The starting design was a nanobody modelled against an HD domain-containing protein from Actinomycetota. It lay across a largely helical surface, using all three CDR loops and part of its framework.

Target sequence: MGVHVGDLLRTIEEWGEVGDRRSELRLLALVHDSLKFQVSNRLPKAGRNDHAVRARLFAEDYTDDERLLSTIEQHDRPYQIWRRLRRAGRPDERAFARMLESVPDLSLFLRFVELDGSTAGKNPEPVDWFRGELRRRRPV

Starting nanobody: DVQLQESGGGLVQAGGSLRLSCAASGSDLDFLDSGWWRQAPGKEREFVARIEVLGVIKLADSVKGRFTISIDSAENTLALQMNRLKPEDTAVYYCFAYESRNYWGQGTQVTVSS

The predicted pose of the binder on its target:
């Protein structure tokens, strides 16, 4: 089921996001939503790993901030890793580590992953799993 | 589902302190985002403070330097230490938590007299 940008923006406000984080999440939500509409009309739909590459390239029109760019590029990775875990019965620790190395602002990343996964009807398990994994790996 | 119960509100003189508590059940606060909102009479509800699962703390500008938010993991309680209280801090304070959706407590009244 698709995500309506209005729902994402409302959720950001319901979460009580303030300051820079609020602005960053609102930009990410708008870029993410625009990508769904405009990628089919503007960027070539390369057959390989085009969603992550296209999303980052599109976002570069709006920001130089690597924290935001990496968040957009990597935002589907937690779901992909969770799906492989479900099928294989074992976590892909190397993929998880590479994802963490690719994301300089983990707090922002988690928040956007939570935002993207918050729409009605979506399975909460991938996001709940990812949050739990990050919490368990957090130094005290 | 998460259940939240606030306590610790009351009447205090300006310049004084109060500590609010929020007992959580149904889920572990260490694995949630949680925090406080408040609503003064005749005003819209406003954000006060949040502590996120990765340890990031966010405070509204109006309370920075005066309020501190924390979690007691052993008791599964969220606390808000409110110092140097002002009459403008008078409001009903609500505990909230987020896990897929928002969960709210019923609120506790804080009244700061001049």
């Amino acid at each position: 089921m698709g995500v309506h940008v209005g729902d994402l923006l409302r959720t950001i406000e319901e979460w009580g996001e303030v300051g820079d984080r609020r602005s960053e999440l609102r930009l990410l939500a708008l870029v993410h939503d625009s990508l769904k509409f405009q990628v089919s009309n503007r960027l070539p739909k390369a057959g390989r790993n085009d969603h992550a590459v296209r999303a980052r390239l599109f976002a570069e029109d709006y920001t130089d901030d690597e924290r935001l760019l990496s968040t957009i590029e990597q935002h589907d990775r937690p779901y992909q890793i969770w799906r492989r875990l479900r099928r294989a019965g074992r976590p892909d620790e190397r993929a998880f580590a590479r994802m963490l190395e690719s994301v300089p602002d983990l707090s922002l990343f988690l928040r956007f992953v939570e935002l993207d996964g918050s729409t009605a009807g979506k399975n909460p398990e991938p996001v709940d799993w990812f949050r739990g994994e990050l919490r368990r790996r957090r130094p005290v | 589902d998460v259940q939240l119960q606030e306590s610790g509100g009351g009447l205090v003189q300006a310049g004084g302190s109060l500590r609010l508590s929020c007992a959580a059940s149904g889920s572990d606060l260490d694995f949630l985002d949680s925090g406080w909102w408040r609503q003064a009479p005749g005003k819209e509800r406003e954000f006060v403070a949040r502590i996120e699962v990765l340890g990031v703390i966010k405070l509204a500008d109006s309370v920075k330097g005066r309020f501190t938010i924390s979690i007691d993991s052993a008791e599964n309680t969220l606390a808000l230490q409110m110092n140097r209280l002002k009459p403008e801090d008078t409001a009903v304070y609500y505990c909230f938590a987020y896990e897929s959706r928002n969960y709210w407590g019923q609120g506790t009244q804080v009244t700061v007299s001049s």

Residues are numbered sequentially along each chain, without an antibody numbering scheme. Every structure and every shift in binding described here came from calculation, with nothing measured.

In CDR1, Asp30 and Asp33 formed salt bridges with target Arg135 and Arg111, while Phe31 lay against target Gly132 and Arg135. In CDR2, Arg50 and Glu52 paired with target Glu17 and Arg21, and Leu54 rested on target Leu106, Leu110 and Leu134. Framework Trp37 and Phe47 covered target Gly16, and Tyr98 in CDR3 met target Trp15. Each mutant carried one or two replacements in the nanobody and was compared with the template, the best design up to that point.

## Mutant 1: position 52

Changing glutamate 52 to aspartate made the predicted affinity much lower. In CDR2, Glu52 had formed a salt bridge with target Arg21 and a hydrogen bond with target Ser107, despite lying near target Glu17. A shorter acid may have missed those partners in this template, but the mutant had no reliable pose to inspect.

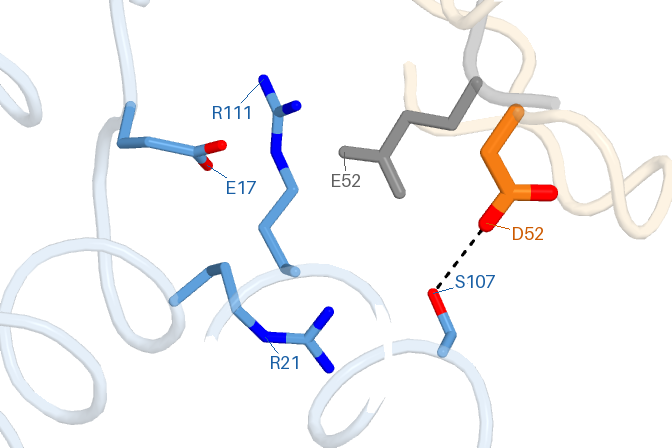
Glutamate 52 to aspartate near target Glu17, Arg21, Ser107 and Arg111, with the old side chain gray, the new one orange and target residues blue. Each close-up shows one of several predicted models, with close polar atoms joined by dashes; the text follows the consensus of the predictions, so the two can differ.

## Mutant 2: position 58

Lysine 58 to isoleucine was favored by the calculation. This CDR2 lysine had placed its positive charge near target Arg21, whereas the neutral isoleucine merely brushed target Val18, so relief of repulsion was a likely cause. Trp37 also gained contact with target Glu14, although Glu52 lost its bond to target Ser107. Ile58 entered the template.

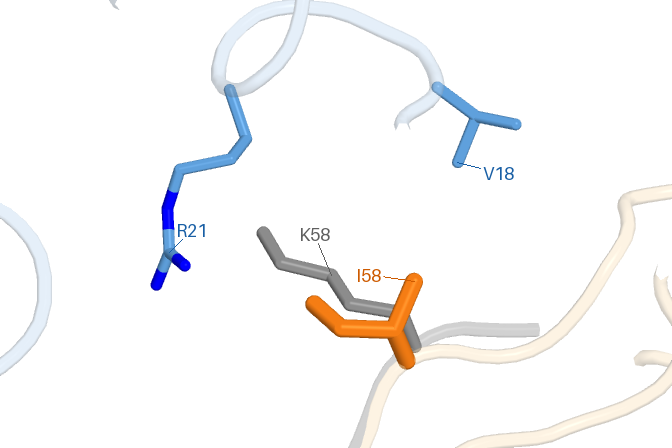
Lysine 58 to isoleucine, with target Val18 and Arg21.

## Mutant 3: positions 50 and 99

Arginine 50 to histidine, together with glutamate 99 to aspartate, gave a far lower predicted affinity. Arg50 had bonded to the backbone of target Trp15 and paired with target Glu17, a job poorly suited to a shorter, mostly neutral histidine. In CDR3, position 99 had been near target Asp128 and remained acidic. No dependable pose emerged, and the two effects could not be separated.

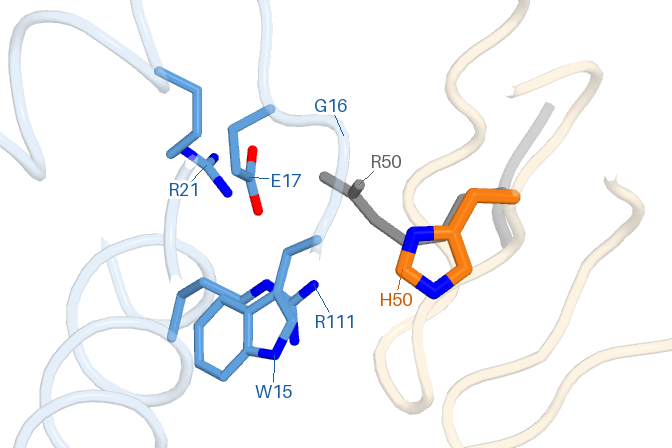
Arginine 50 to histidine, with target Trp15, Gly16, Glu17, Arg21 and Arg111.

## Mutant 4: positions 55 and 100

The pairing of glycine 55 to tyrosine with serine 100 to tyrosine was strongly disfavored. Gly55 in CDR2 had grazed target Val140, and Ser100 in CDR3 had hydrogen-bonded to target Asp128. Replacing a glycine can strain a loop, but the mutant could not be placed with confidence, and the cause stayed open.

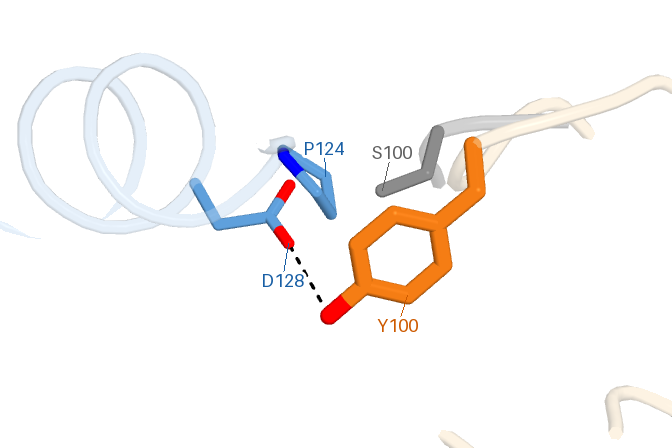
Serine 100 to tyrosine, with target Pro124 and Asp128.

## Mutant 5: position 33

With aspartate 33 to leucine, predicted affinity was lower. The CDR1 aspartate had paired with target Arg111 while sitting close to target Glu114. Leucine gave up both charge interactions and simply leaned on the arginine. Phe47 and Val53 gained contacts, but Phe31 lost target Gly132 and Arg136, and Arg50 lost its bond to target Trp15. In this template, the losses apparently outweighed the gains.

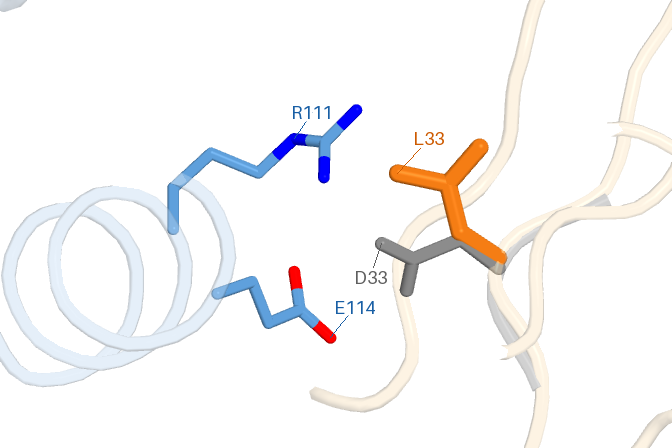
Aspartate 33 to leucine, with target Arg111 and Glu114.

## Mutant 6: positions 33 and 102

Aspartate 33 to arginine plus asparagine 102 to phenylalanine sent predicted affinity sharply lower. The first replacement put a positive charge where an acid had paired with target Arg111, which may have caused repulsion. Asn102 in CDR3 had made no lasting contact. Without a trustworthy pose or separate tests, neither could be singled out.

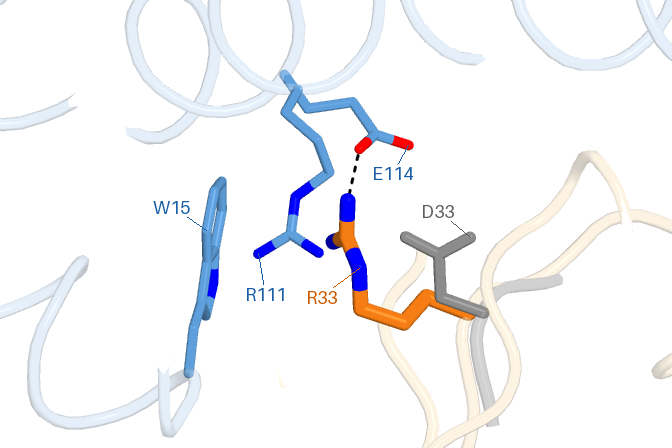
Aspartate 33 to arginine, with target Trp15, Arg111 and Glu114.

## Mutant 7: position 99

For glutamate 99 to arginine, predicted affinity was higher. The glutamate had faced another acid, target Asp128. The arginine only skimmed target Asp128 and Arg131 in this model, suggesting that the benefit came mainly from removing the negative charge. Arg99 was carried forward alongside Ile58.

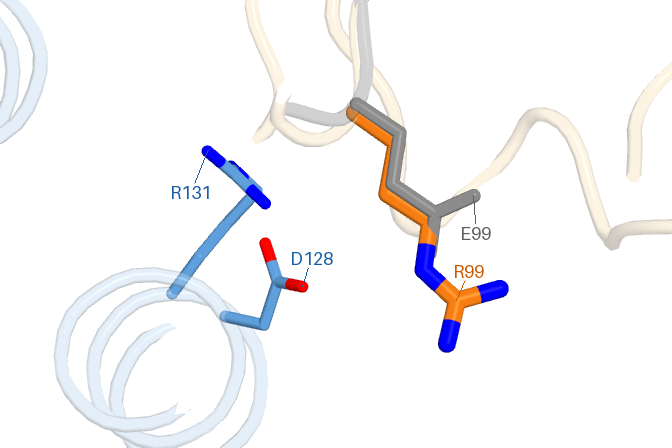
Glutamate 99 to arginine, with target Asp128 and Arg131.

## Mutant 8: position 30

Aspartate 30 to leucine left predicted affinity essentially unchanged. Leucine lost the salt bridge with target Arg135 but kept both the backbone hydrogen bond and the packing against that residue. The charge therefore seemed dispensable here. The template retained Asp30.

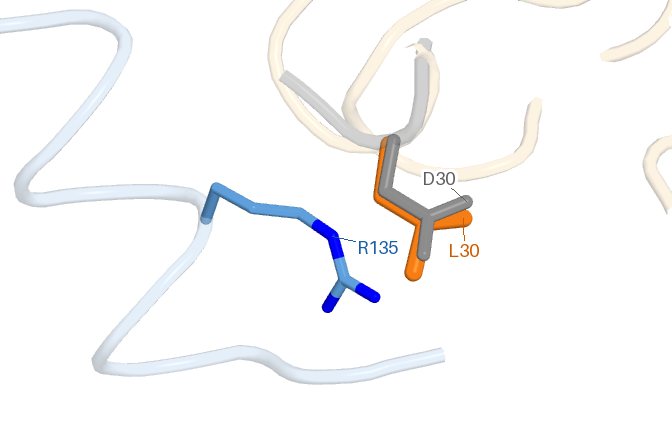
Aspartate 30 to leucine, with target Arg135.

## Mutant 9: position 100

The calculation was indifferent to serine 100 to histidine. In this template, serine made only glancing contact with target Pro124, Asp128 and Arg131. The histidine ring settled against the proline, but that extra packing evidently added little, and Ser100 stayed.

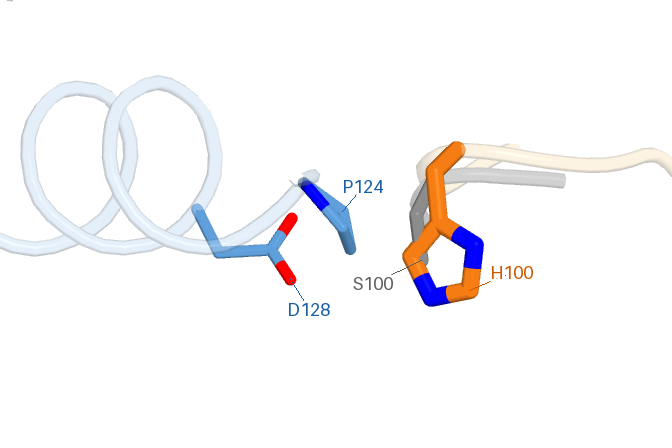
Serine 100 to histidine, with target Pro124 and Asp128.

## Mutant 10: positions 31 and 100

Phenylalanine 31 to lysine, combined with serine 100 to tyrosine, was disfavored. Phe31 had covered target Gly132, Arg135 and Arg136, whereas lysine scarcely reached target Arg131. Tyr100 lay against target Pro124 and hydrogen-bonded to target Asp128, with which Arg99 now formed a salt bridge. Trading an aromatic ring for a positive charge among arginines was the plausible cost, though it was never tested alone.

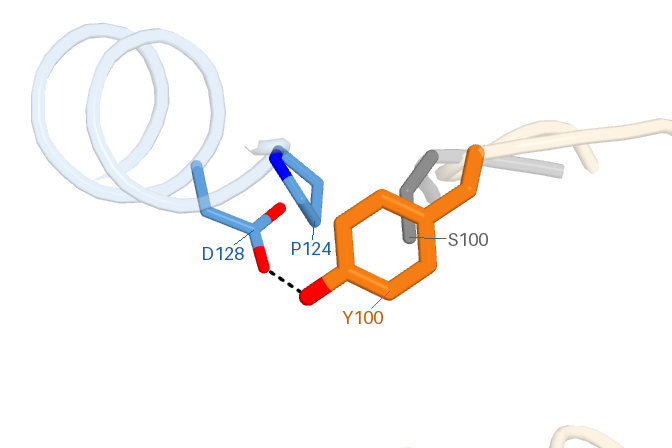
Serine 100 to tyrosine, with target Pro124 and Asp128.

## Mutant 11: positions 52 and 98

Glutamate 52 to aspartate with tyrosine 98 to phenylalanine yielded a higher predicted affinity. Position 52 gave up salt bridges with target Arg21 and Arg111, escaped the nearby target Glu17, and hydrogen-bonded to target Ser107. Phe98, lacking the tyrosine hydroxyl, kept its contact with target Trp15 and added target Glu114. Leu54 and Val56 also came to rest on target Ser107.

Both replacements joined the template, and neither could take sole credit. Asp52 had fared badly in the starting design, so its effect seemed to depend on the rest of the sequence.

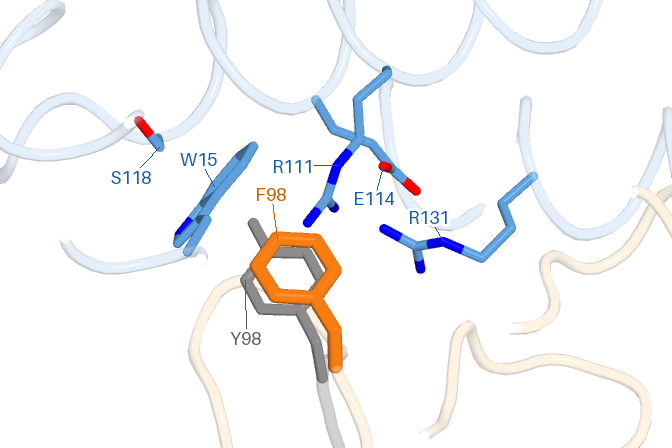
Tyrosine 98 to phenylalanine, with target Trp15, Arg111, Glu114, Ser118 and Arg131.

## Mutant 12: position 33

Aspartate 33 to leucine, made on this newer template, was favored. Again the salt bridge with target Arg111 and the repulsion from target Glu114 disappeared, but now leucine packed against target Trp15 as well as Arg111. Phe31 gained packing and a backbone hydrogen bond with target Arg131, and Trp37 bonded to the backbone of target Glu14, while a few other contacts were lost.

The intervening replacements at 52, 98 and 99 may have let leucine reach the tryptophan, which would explain the reversal from mutant 5. Leu33 was kept.

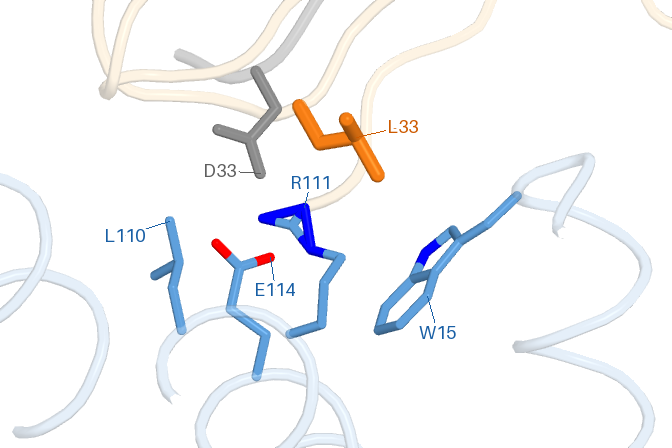
Aspartate 33 to leucine, with target Trp15, Leu110, Arg111 and Glu114.

## Mutant 13: position 52

Predicted affinity was far lower after aspartate 52 to tryptophan. In the current template, Asp52 formed a salt bridge with target Arg111. Tryptophan spread over target Ser107, Leu110 and Arg111 but could not pair with the charge, and Phe31, Trp37 and Phe47 each lost a contact. Added bulk appeared to be a poor substitute for the acid.

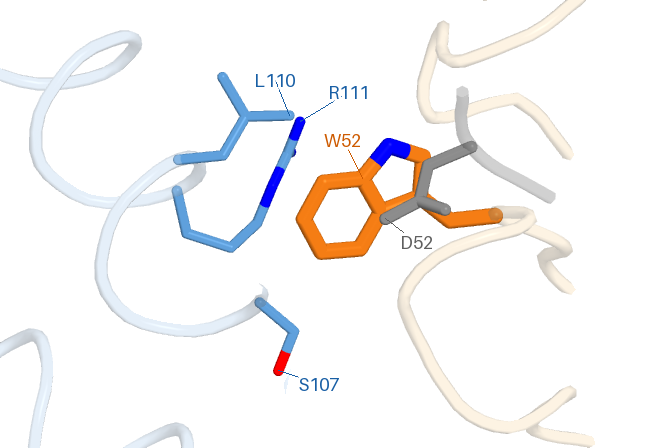
Aspartate 52 to tryptophan, with target Ser107, Leu110 and Arg111.

## Mutant 14: position 52

Aspartate 52 to proline was heavily disfavored by the calculation. Proline held no stable contact with the target, and Phe31, Trp37 and Val53 lost some packing. Its rigid ring may have distorted CDR2, but two such different substitutes faring badly pointed to their shared loss, the salt bridge with target Arg111.

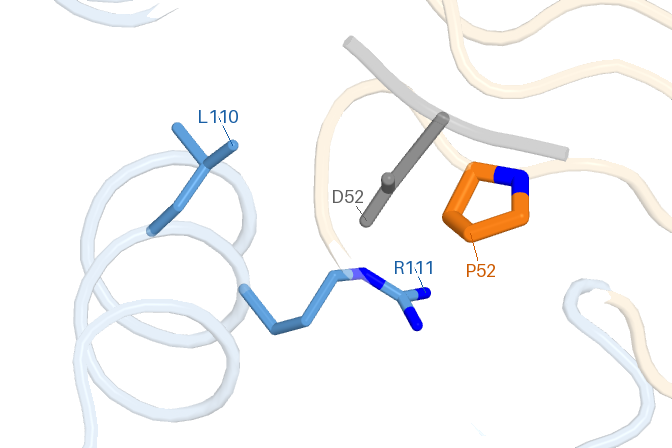
Aspartate 52 to proline, with target Leu110 and Arg111.

## Mutant 15: position 54

Leucine 54 to methionine made little difference to predicted affinity. Methionine covered the same target Leu106, Leu110 and Leu134, though it no longer packed against target Ser107. This hydrophobic patch seemed to accept either nonpolar side chain, and Leu54 remained.

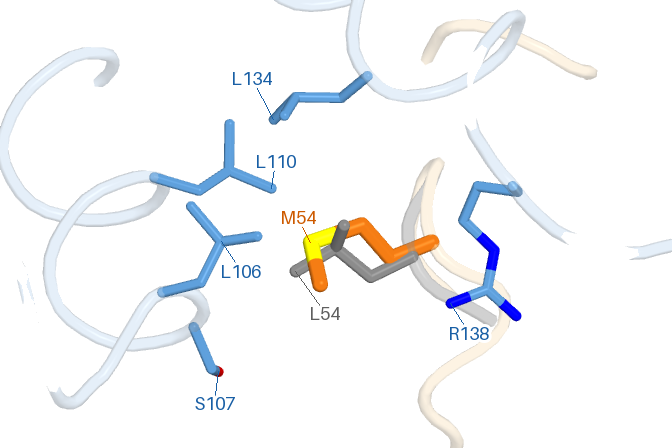
Leucine 54 to methionine, with target Leu106, Ser107, Leu110, Leu134 and Arg138.

## Mutant 16: position 33

Leucine 33 to glutamate brought a much lower predicted affinity. The salt bridge with target Arg111 returned, but so did the like charge beside target Glu114, and this position's packing against target Trp15 vanished. The hydrogen bonds that Phe31 and Trp37 had gained with Leu33 also went. With Asp52 available to pair with the arginine, a second acid probably offered too little in return.

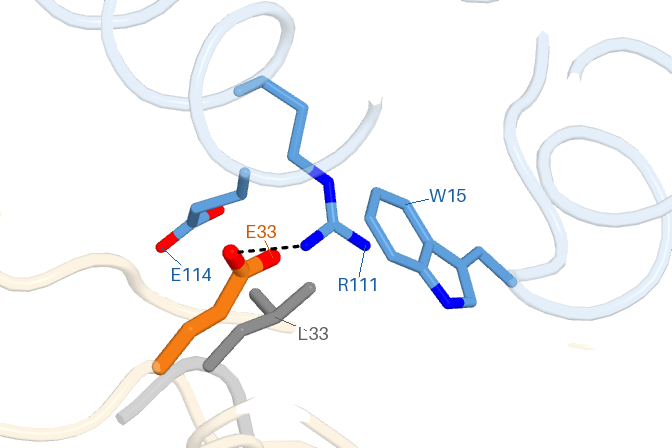
Leucine 33 to glutamate, with target Trp15, Arg111 and Glu114.

## Mutant 17: positions 33 and 102

Leucine 33 to glutamate, accompanied by asparagine 102 to valine, was strongly disfavored. Glu33 again sat between attraction to target Arg111 and repulsion from target Glu114. Valine gave up a hydrogen bond that Asn102 now made to target Glu14, and only brushed target Trp15. Glutamate alone had produced a large drop, so the valine's own effect was unclear.

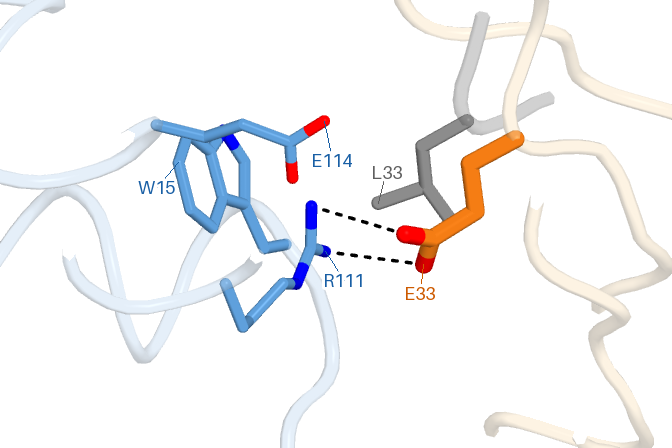
Leucine 33 to glutamate, with target Trp15, Arg111 and Glu114.

## Mutant 18: position 99

After arginine 99 to serine, predicted affinity stayed about level. Arginine had paired with target Asp128 while lying close to the like-charged target Arg131. Serine shed both interactions, and its backbone hydrogen-bonded to target Arg131. This supported the idea that avoiding an acid mattered more than supplying a base. The template kept Arg99.

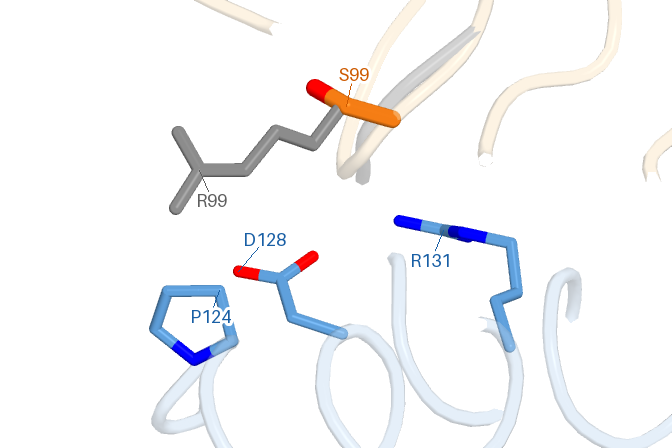
Arginine 99 to serine, with target Pro124, Asp128 and Arg131.

## The design as a whole

The best design overall was mutant 12, carrying Leu33, Asp52, Ile58, Phe98 and Arg99. Its predicted affinity was far higher than that of the starting nanobody, and its interface was modelled with confidence.

Final nanobody: DVQLQESGGGLVQAGGSLRLSCAASGSDLDFLLSGWWRQAPGKEREFVARIDVLGVIILADSVKGRFTISIDSAENTLALQMNRLKPEDTAVYYCFAFRSRNYWGQGTQVTVSS

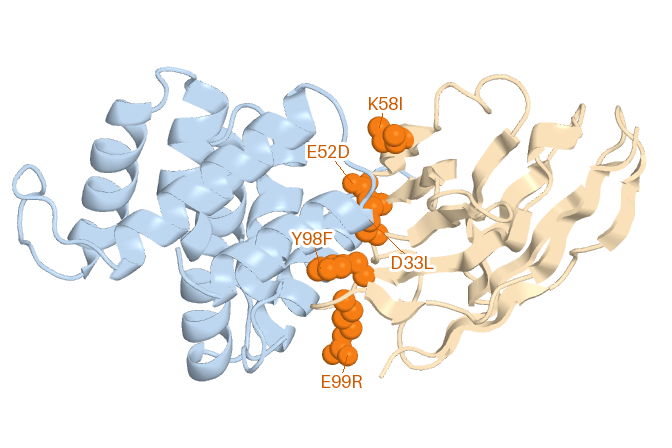
The whole final complex, with the target pale blue, the nanobody pale orange and the side chains that differ from the start as orange spheres.

For this target, the predictions favored nonpolar side chains around target Trp15, supplied by Leu33, Phe47 and Phe98, and leucine or methionine at 54 against target Leu106, Leu110 and Leu134. They favored an acid at 52, finally aspartate, facing target Arg111. Arg50 against target Glu17 and Phe31 against target Arg131, Gly132 and Arg135 also carried the modelled interface, though both were changed only in double mutants. Positions 30 and 100 tolerated some variation.

The things to avoid, according to the predictions, were lysine at 58 beside target Arg21, an acid at 99 beside target Asp128, and tryptophan or proline at 52. Leucine at 33 was favored only once the replacements at 52, 98 and 99 were present, and in that setting the calculation preferred its packing on target Trp15 to an acid beside target Glu114.